Student: The target is a phage tail assembly protein from Pectobacterium, or possibly one domain of it, and the binder is an 86-residue minibinder.

Target sequence: MNTDVQTEIIVLSSKITDDKTKMSYEQVELREPLLVQVEQFYAVSKKDGGLAGMRTLVALVGNISEQVVKNMAYSDFKKCQGYLIAFLDDTPSTNGGS

Starting binder: SGEKERERIRNIKFLKRLIKTLRAQKKELPKLNKKEKAAMLSEVQDTLLGVIFMKIQTDSPEVLSLIYEVFPVMRAMIDWLKANPN

Folding the sequences together gives this model.
């Protein structure tokens, strides 16, 4: 059911080409991360720092290589980050708050 | 350990100062112009990410409790700024 999937399209300020696959990207589609993707975010964040963790999460959720994420304009990466961090706030007192 | 205790103390001090700063900034949000709102949104989102990383690393109930006090303030500020970009 496509209407139940929350997605966000981030239009990139420049076209980015993956050097290995030769795929070009003008946008990135993001959605709620899978549990395993969040676990990888936590693992990378603990090992290599929060920027590396978020870079990995954007790559996993967006189904794009880390090289493509690394070549994003920083403002575009920040939009990806802003969407994804909403899913990482697990405050217990927000349970049932819709 | 002594390093864990020093980190816990630093985190508690930081979070208590952050709560006060965020509450003051939240009250001033309607006074910001479009450019200032964009900068504030970026700043609060960066701060939220930093607090999430602190949550990942801490095993202190006091630090966690303070983090969960800060999250709602930051969420409210982000929600308001996204709804009121001018």
């Amino acid at each position: 059911m496509n209407t139940d999937v929350q997605t966000e399209i981030i239009v990139l300020s420049s076209k980015i080409t993956d050097d290995k696959t030769k795929m070009s990207y003008e946008q990135v589609e993001l959605r709620e991360p899978l549990l395993v993707q969040v676990e990888q975010f936590y693992a990378v964040s603990k090992k290599d720092g929060g920027l590396a963790g978020m870079r990995t999460l954007v790559a996993l959720v967006g189904n794009i290589s880390e090289q493509v994420v690394k070549n994003m304009a920083y403002s575009d990466f920040k939009k990806c980050q802003g969407y994804l961090i909403a899913f990482l706030d697990d405050t217990p007192s927000t349970n049932g708050g819709s | 350990s002594g390093e864990k205790e020093r980190e816990r103390i630093r985190n508690i001090k930081f979070l208590k100062r952050l709560i006060k700063t965020l509450r003051a900034q939240k009250k001033e949000l309607p006074k910001l112009n479009k450019k200032e709102k964009a900068a504030m949104l970026s700043e609060v989102q960066d701060t939220l990410l930093g607090v999430i990383f602190m949550k990942i690393q801490t095993d202190s109930p006091e630090v966690l409790s303070l983090i969960y006090e800060v999250f709602p303030v930051m969420r409210a500020m982000i929600d308001w700024l996204k709804a009121n970009p001018n």

What is the site like?

Tutor: It is mostly helical. The target offers hydrophobic side chains such as Phe41, Tyr42, Ile85 and Leu88, polar ones such as Lys78 and Gln81, and a loop of Asp89, Asp90, Thr91 and Pro92. Every structure and outcome here is computed, with no binding measurements behind it. Each variant carries substitutions in the binder and is compared with the incumbent, the best design so far.

Student: What do Q25E in helix 1 and I56G in helix 2 do?

Tutor: The variant ranks lower, so the start remains the incumbent. One substitution adds a negative charge and the other removes a hydrophobic side chain. Neither design has a reliable placement on the target, so contacts cannot explain the drop.

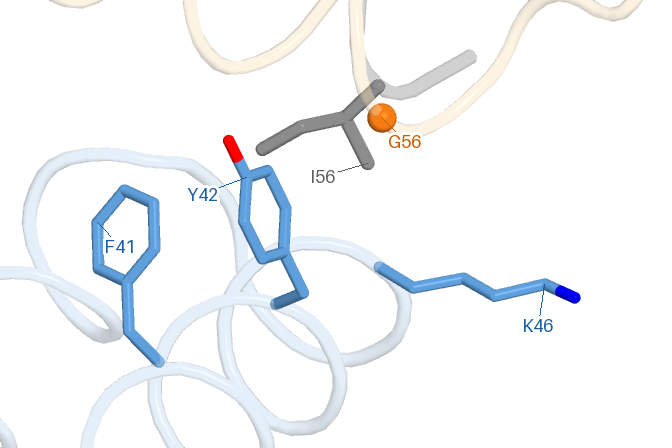
I56G with target Phe41, Tyr42 and Lys46; close-ups show the old side chain in gray, the new one in orange and target residues in blue. Each close-up shows one of several predicted models, with close polar atoms joined by dashes; the description keeps to bonds found in a majority of the models.

Student: How about I52W and I56L, both in helix 2?

Tutor: They are predicted to weaken binding and are dropped. Both positions stay hydrophobic, with much more bulk at 52, but there is no trustworthy pose to show how either side chain fits.

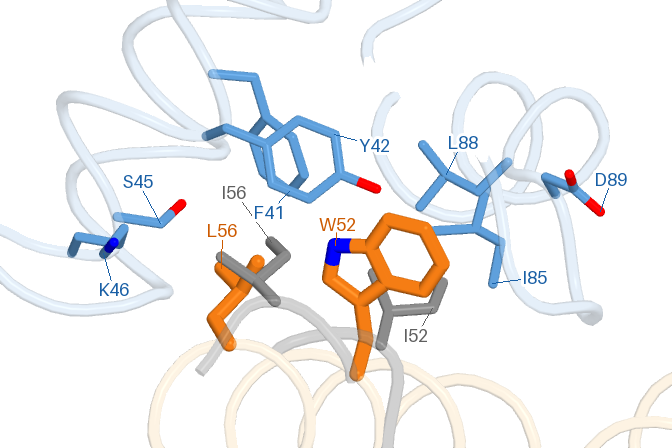
I52W and I56L with target residues including Phe41, Tyr42, Ile85 and Leu88.

Student: And L48M in helix 2 with Y68F in helix 3?

Tutor: The ranking hardly moves, and the incumbent stays. These are mild changes: methionine is a more flexible hydrophobic residue, and phenylalanine is tyrosine without its hydroxyl. The binder's placement remains uncertain.

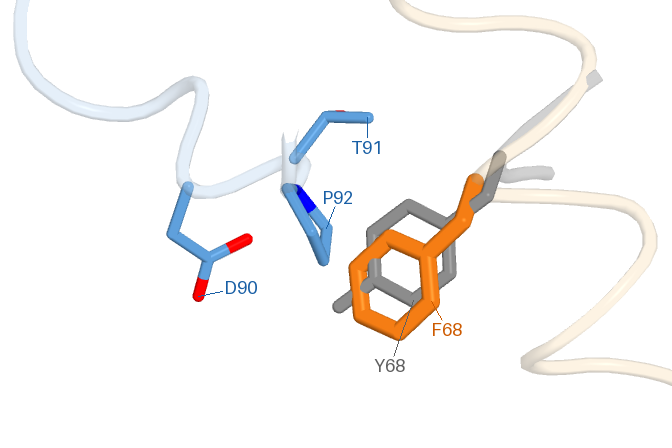
Y68F beside target Asp90, Thr91 and Pro92.

Student: What if I52W comes with Y68R?

Tutor: That variant ranks about level with the start and is not kept. It puts a large ring on helix 2 and a positive charge on helix 3, without producing a dependable pose.

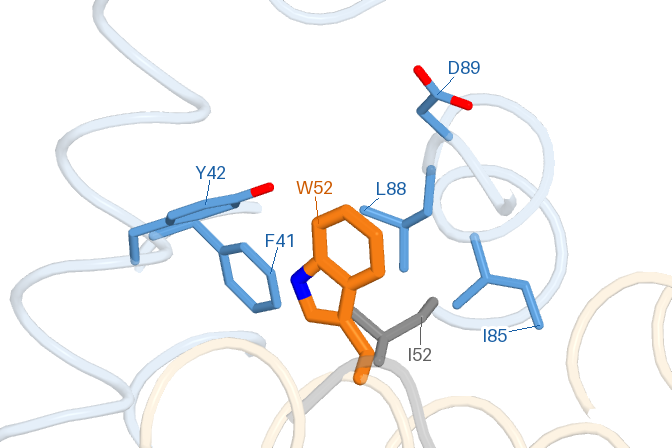
I52W with target Phe41, Tyr42, Ile85, Leu88 and Asp89.

Student: What about Q45N in helix 2 and F71T in helix 3?

Tutor: Predicted binding is essentially unchanged, so the start stays. Shortening an amide side chain and trading a ring for a small polar group leave the docking unresolved.

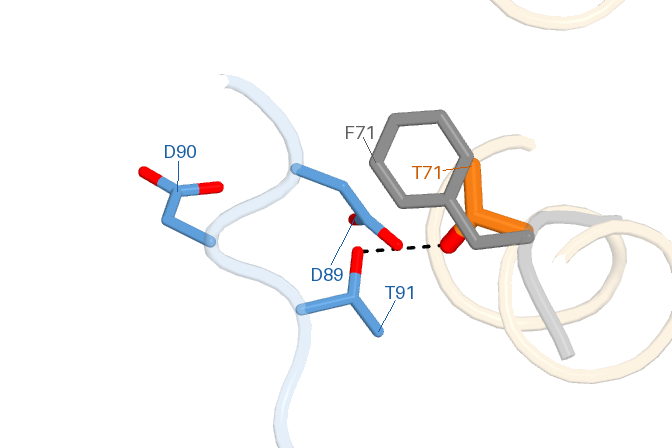
F71T beside target Asp89, Asp90 and Thr91.

Student: Suppose helix 2 takes two tyrosines, I52Y and I56Y?

Tutor: This ranks lower and is set aside. Two branched aliphatic side chains become larger, more polar rings. Crowding is conceivable, but no reliable contacts support that explanation.

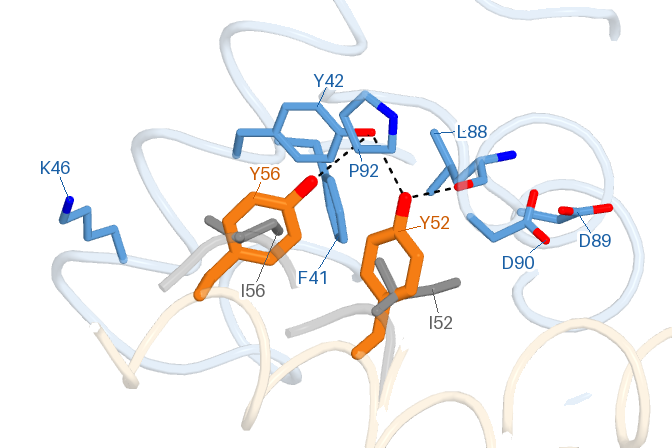
I52Y and I56Y with target residues including Phe41, Tyr42, Lys46 and Leu88.

Student: How does L49S in helix 2 fare with F71Q?

Tutor: It ranks about the same, and neither substitution is carried forward. Unlike the start, though, it has contacts that can be described. Binder Ser49 hydrogen-bonds to target Gln81 and rests against both Gln81 and Ile85, while binder Gln71 lies against target Thr91. Plausible contacts alone do not guarantee a higher rank.

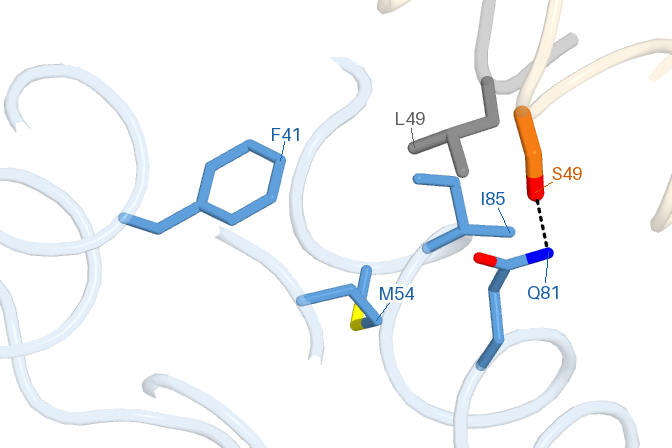
L49S with target Phe41, Met54, Gln81 and Ile85.

Student: And I56G together with N84H, in a binder loop?

Tutor: The pair is predicted to weaken binding, so the start holds. With no credible pose, I cannot tell whether the lost isoleucine or the added imidazole ring is responsible.

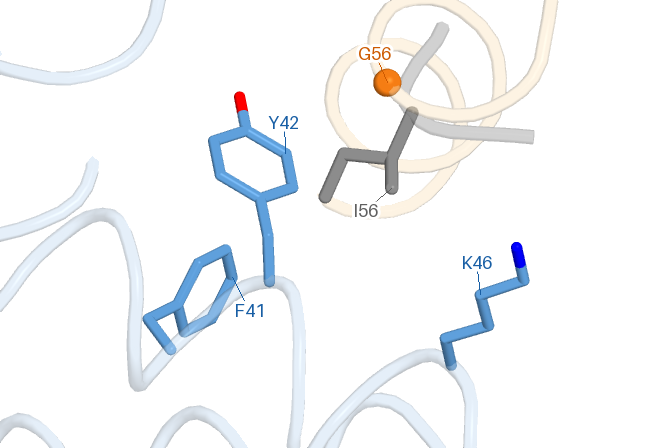
I56G near target Phe41, Tyr42 and Lys46.

Student: What happens with Q45E and F53V in helix 2?

Tutor: The variant ranks far higher and becomes the incumbent. The binder now has a defined placement, in which its Glu45 brushes target Lys78, Gln81, Gly82 and Ile85, and its Val53 grazes target Ser45 and Gly50. Valine may fit where phenylalanine is too bulky, and glutamate may complement the lysine's charge. These contacts are light, however, and the substitutions arrive together, so neither can take the credit alone.

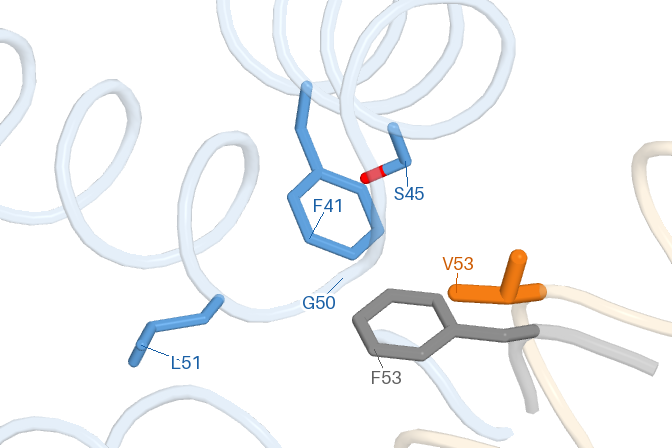
F53V with target Phe41, Ser45, Gly50 and Leu51.

Student: From that incumbent, what do E45Y and I56Q do?

Tutor: They are predicted to weaken binding greatly and are discarded. Binder Tyr45 presses on target Gly82 and Ile85 but offers no negative charge near Lys78. Binder Ile56 meets target Tyr42 and Lys46, whereas Gln56 keeps only Tyr42.

Other contacts shift too. Binder Ile52 trades target Phe41 for Tyr42, binder Val53 settles against target Ser45, and binder Lys82 loses its hydrogen bond to the backbone of target Gly82. This suggests a rearrangement that costs more than it gains.

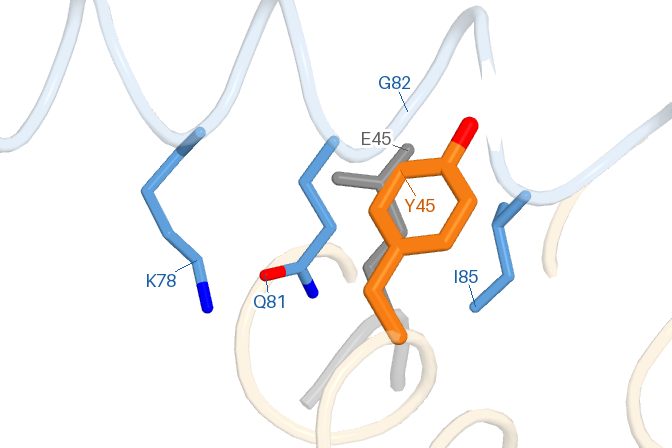
E45Y with target Lys78, Gln81, Gly82 and Ile85.

Student: What about I52G with K55H, also in helix 2?

Tutor: The variant ranks far lower and is rejected. In the incumbent, binder Ile52 nestles against target Phe41, Ile85 and Leu88, and binder Lys55 forms a salt bridge with target Asp90. Glycine has no side chain to bury, and histidine is shorter than lysine and mostly neutral. The variant has no reliable pose, plausibly because it gives up one or both anchors.

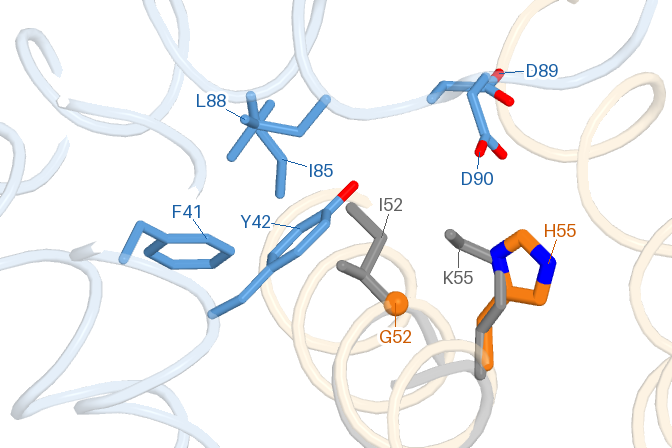
K55H and I52G laid onto the incumbent's pose, with target residues including Phe41, Ile85, Leu88 and Asp90.

Student: And T21I in helix 1 with L48S?

Tutor: Weaker binding is predicted, so the incumbent stays. Binder position 21 makes no consistent target contact either way, and Ser48 touches target Ile85 just as Leu48 does. Serine may cover that hydrophobic side chain less well, but the contacts do not settle the cause.

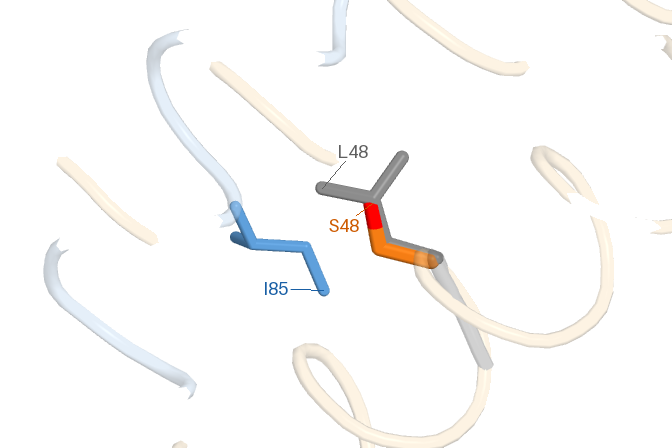
L48S beside target Ile85.

Student: How do D46G in helix 2 and F71Y compare?

Tutor: They rank lower and are not kept. Binder Asp46 makes a salt bridge with target Lys78 and a hydrogen bond to Gln81, while glycine only skims Gln81. Binder Phe71 lies against target Asp89 and Thr91, and tyrosine keeps just Thr91. Elsewhere, binder Gln57 gains contact with target Lys46, but binder Lys82 loses its bond to the target backbone. The lost polar interactions are a likely cost, though neither substitution is isolated.

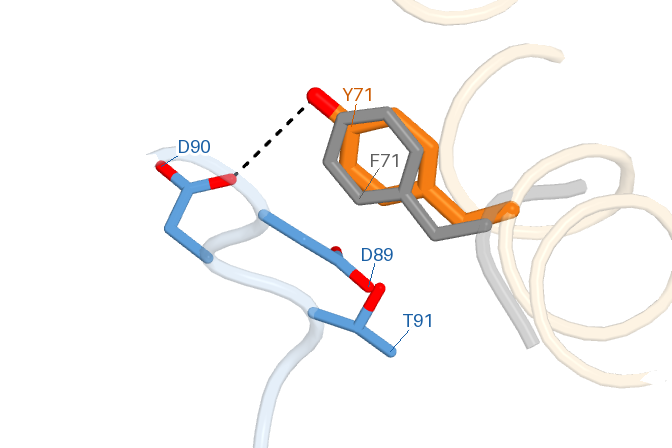
F71Y with target Asp89, Asp90 and Thr91.

Student: What comes of pairing L48T with F71Q?

Tutor: This pair is predicted to strengthen binding, and both substitutions join the incumbent. Binder Thr48 preserves leucine's contact with target Ile85 and, unlike serine, has a methyl group to offer it. Binder Gln71 replaces the ring's packing with light contacts to target Asp89, Asp90 and Thr91. An amide may suit that polar loop better, but the gain belongs to the pair.

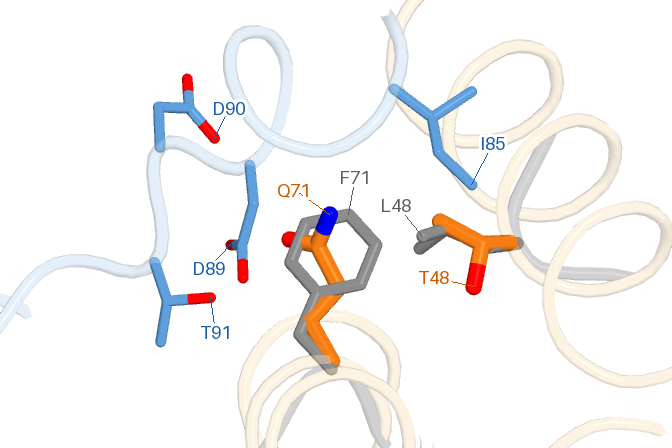
F71Q and L48T with target Ile85, Asp89, Asp90 and Thr91.

Student: What about P72L and K82R in helix 3?

Tutor: That variant ranks lower, leaving the incumbent in place. Binder Leu72 grazes target Thr91 as proline does, and binder Arg82 keeps lysine's hydrogen bond to the backbone of target Gly82. Such similar contacts do not explain the decline.

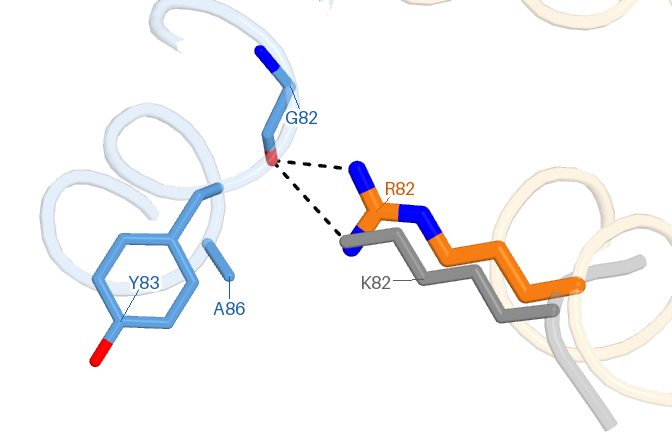
K82R with target Gly82, Tyr83 and Ala86.

Student: And V53Y with Y68I?

Tutor: Binding is predicted to weaken sharply, so both are dropped. Binder Tyr53 leans on target Gly49 instead of lightly touching Ser45 and Gly50, and binder Leu49 loses its contact with target Gly50. Binder Ile68 gives up tyrosine's slight contact with target Asp90 and Thr91. A ring at 53 may hold the helices apart, which would also fit the starting phenylalanine, although the change at 68 could contribute.

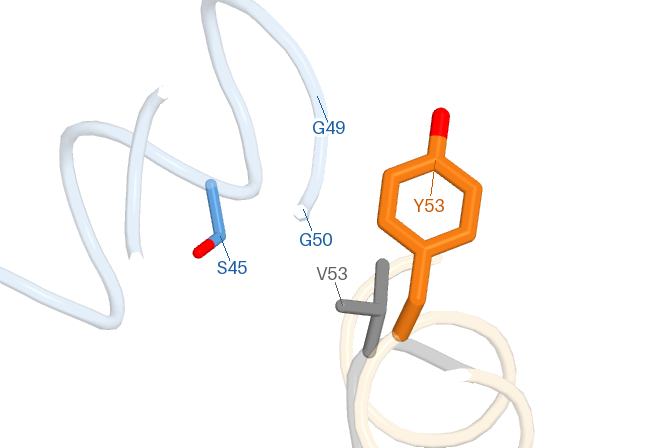
V53Y with target Ser45, Gly49 and Gly50.

Student: What does I56G do alongside R75F in helix 3?

Tutor: The variant ranks far higher and takes over as incumbent. Binder Arg75 contacts target Asp89 and forms a salt bridge with it; Phe75 loses the bridge but lies against both Asp89 and Ile85. Binder Gly56 retains only a faint touch on target Tyr42, losing Lys46. Meanwhile binder Ile52 gains target Tyr42, binder Val53 sits more firmly on target Ser45, and binder Lys55 adds a hydrogen bond to the backbone of target Leu88.

The ring may bury more hydrophobic surface, and glycine may let helix 2 approach more closely. Yet I56G also appears in two lower-ranking variants of the start, so it may help only in this setting, or merely be tolerated.

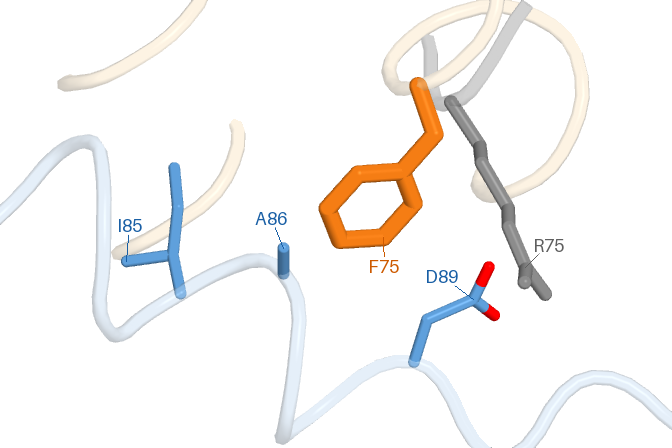
R75F with target Ile85, Ala86 and Asp89.

Student: How about I52L with K55D?

Tutor: It ranks far lower and is not adopted. The incumbent's Ile52 fits against target Phe41, Tyr42 and Leu88, while its Lys55 bonds to target Asp90 and the Leu88 backbone. The variant cannot be placed reliably. Aspartate would probably repel Asp90, and leucine's different branching may fit poorly, but these effects cannot be separated.

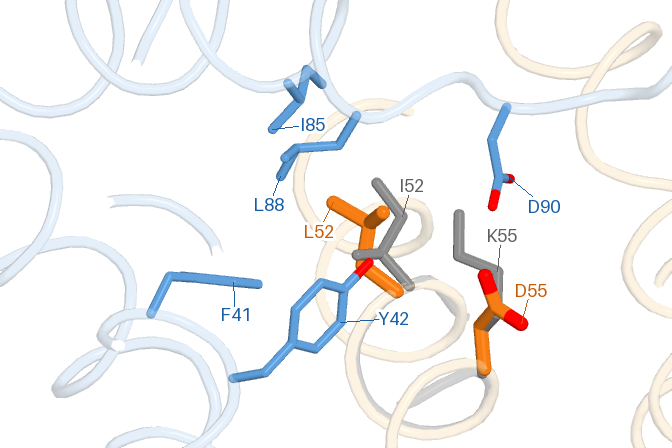
I52L and K55D laid onto the incumbent's pose, with target Phe41, Tyr42, Ile85, Leu88 and Asp90.

Student: Which design ranks highest overall?

Tutor: The one carrying Q45E, L48T, F53V, I56G, F71Q and R75F. It ranks far above the start and has a confidently predicted interface.

Its sequence: SGEKERERIRNIKFLKRLIKTLRAQKKELPKLNKKEKAAMLSEVEDTTLGVIVMKGQTDSPEVLSLIYEVQPVMFAMIDWLKANPN

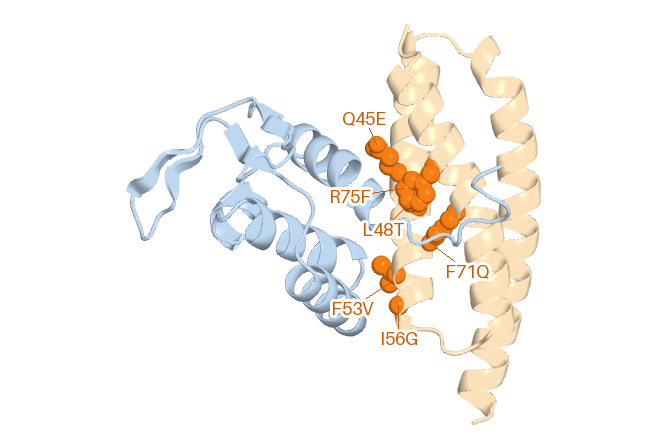
The whole final complex, with the target pale blue, the binder pale orange and side chains that differ from the start as orange spheres.

Student: So what does this target want from a binder?

Tutor: The predictions favor a hydrophobic center flanked by matched polar groups. On binder helix 2, Leu49 covers target Phe41, Gly50 and Met54, and Ile52 covers target Phe41, Tyr42 and Leu88. Binder Glu45, Thr48 and Phe75 gather around target Ile85. Small residues at binder positions 53 and 56 suit this final arrangement.

At one edge, the favored design has an acid, Asp46, that pairs with target Lys78 and hydrogen-bonds to Gln81. Binder Ser42 also bonds to that lysine, and binder Lys82 reaches the backbone of target Gly82. At the acidic loop, the predictions favor a positive charge and hydrogen-bonding groups: binder Lys55 and Tyr68 engage target Asp90, and in the final model binder Gln71 hydrogen-bonds to target Asp89, Asp90 and Thr91.

They disfavor aromatic rings at binder positions 45 and 53, removing the charge of Asp46 or Lys55, and replacing Ile52. Because every variant changes two positions, these preferences are inferences from paired substitutions and their modelled contacts.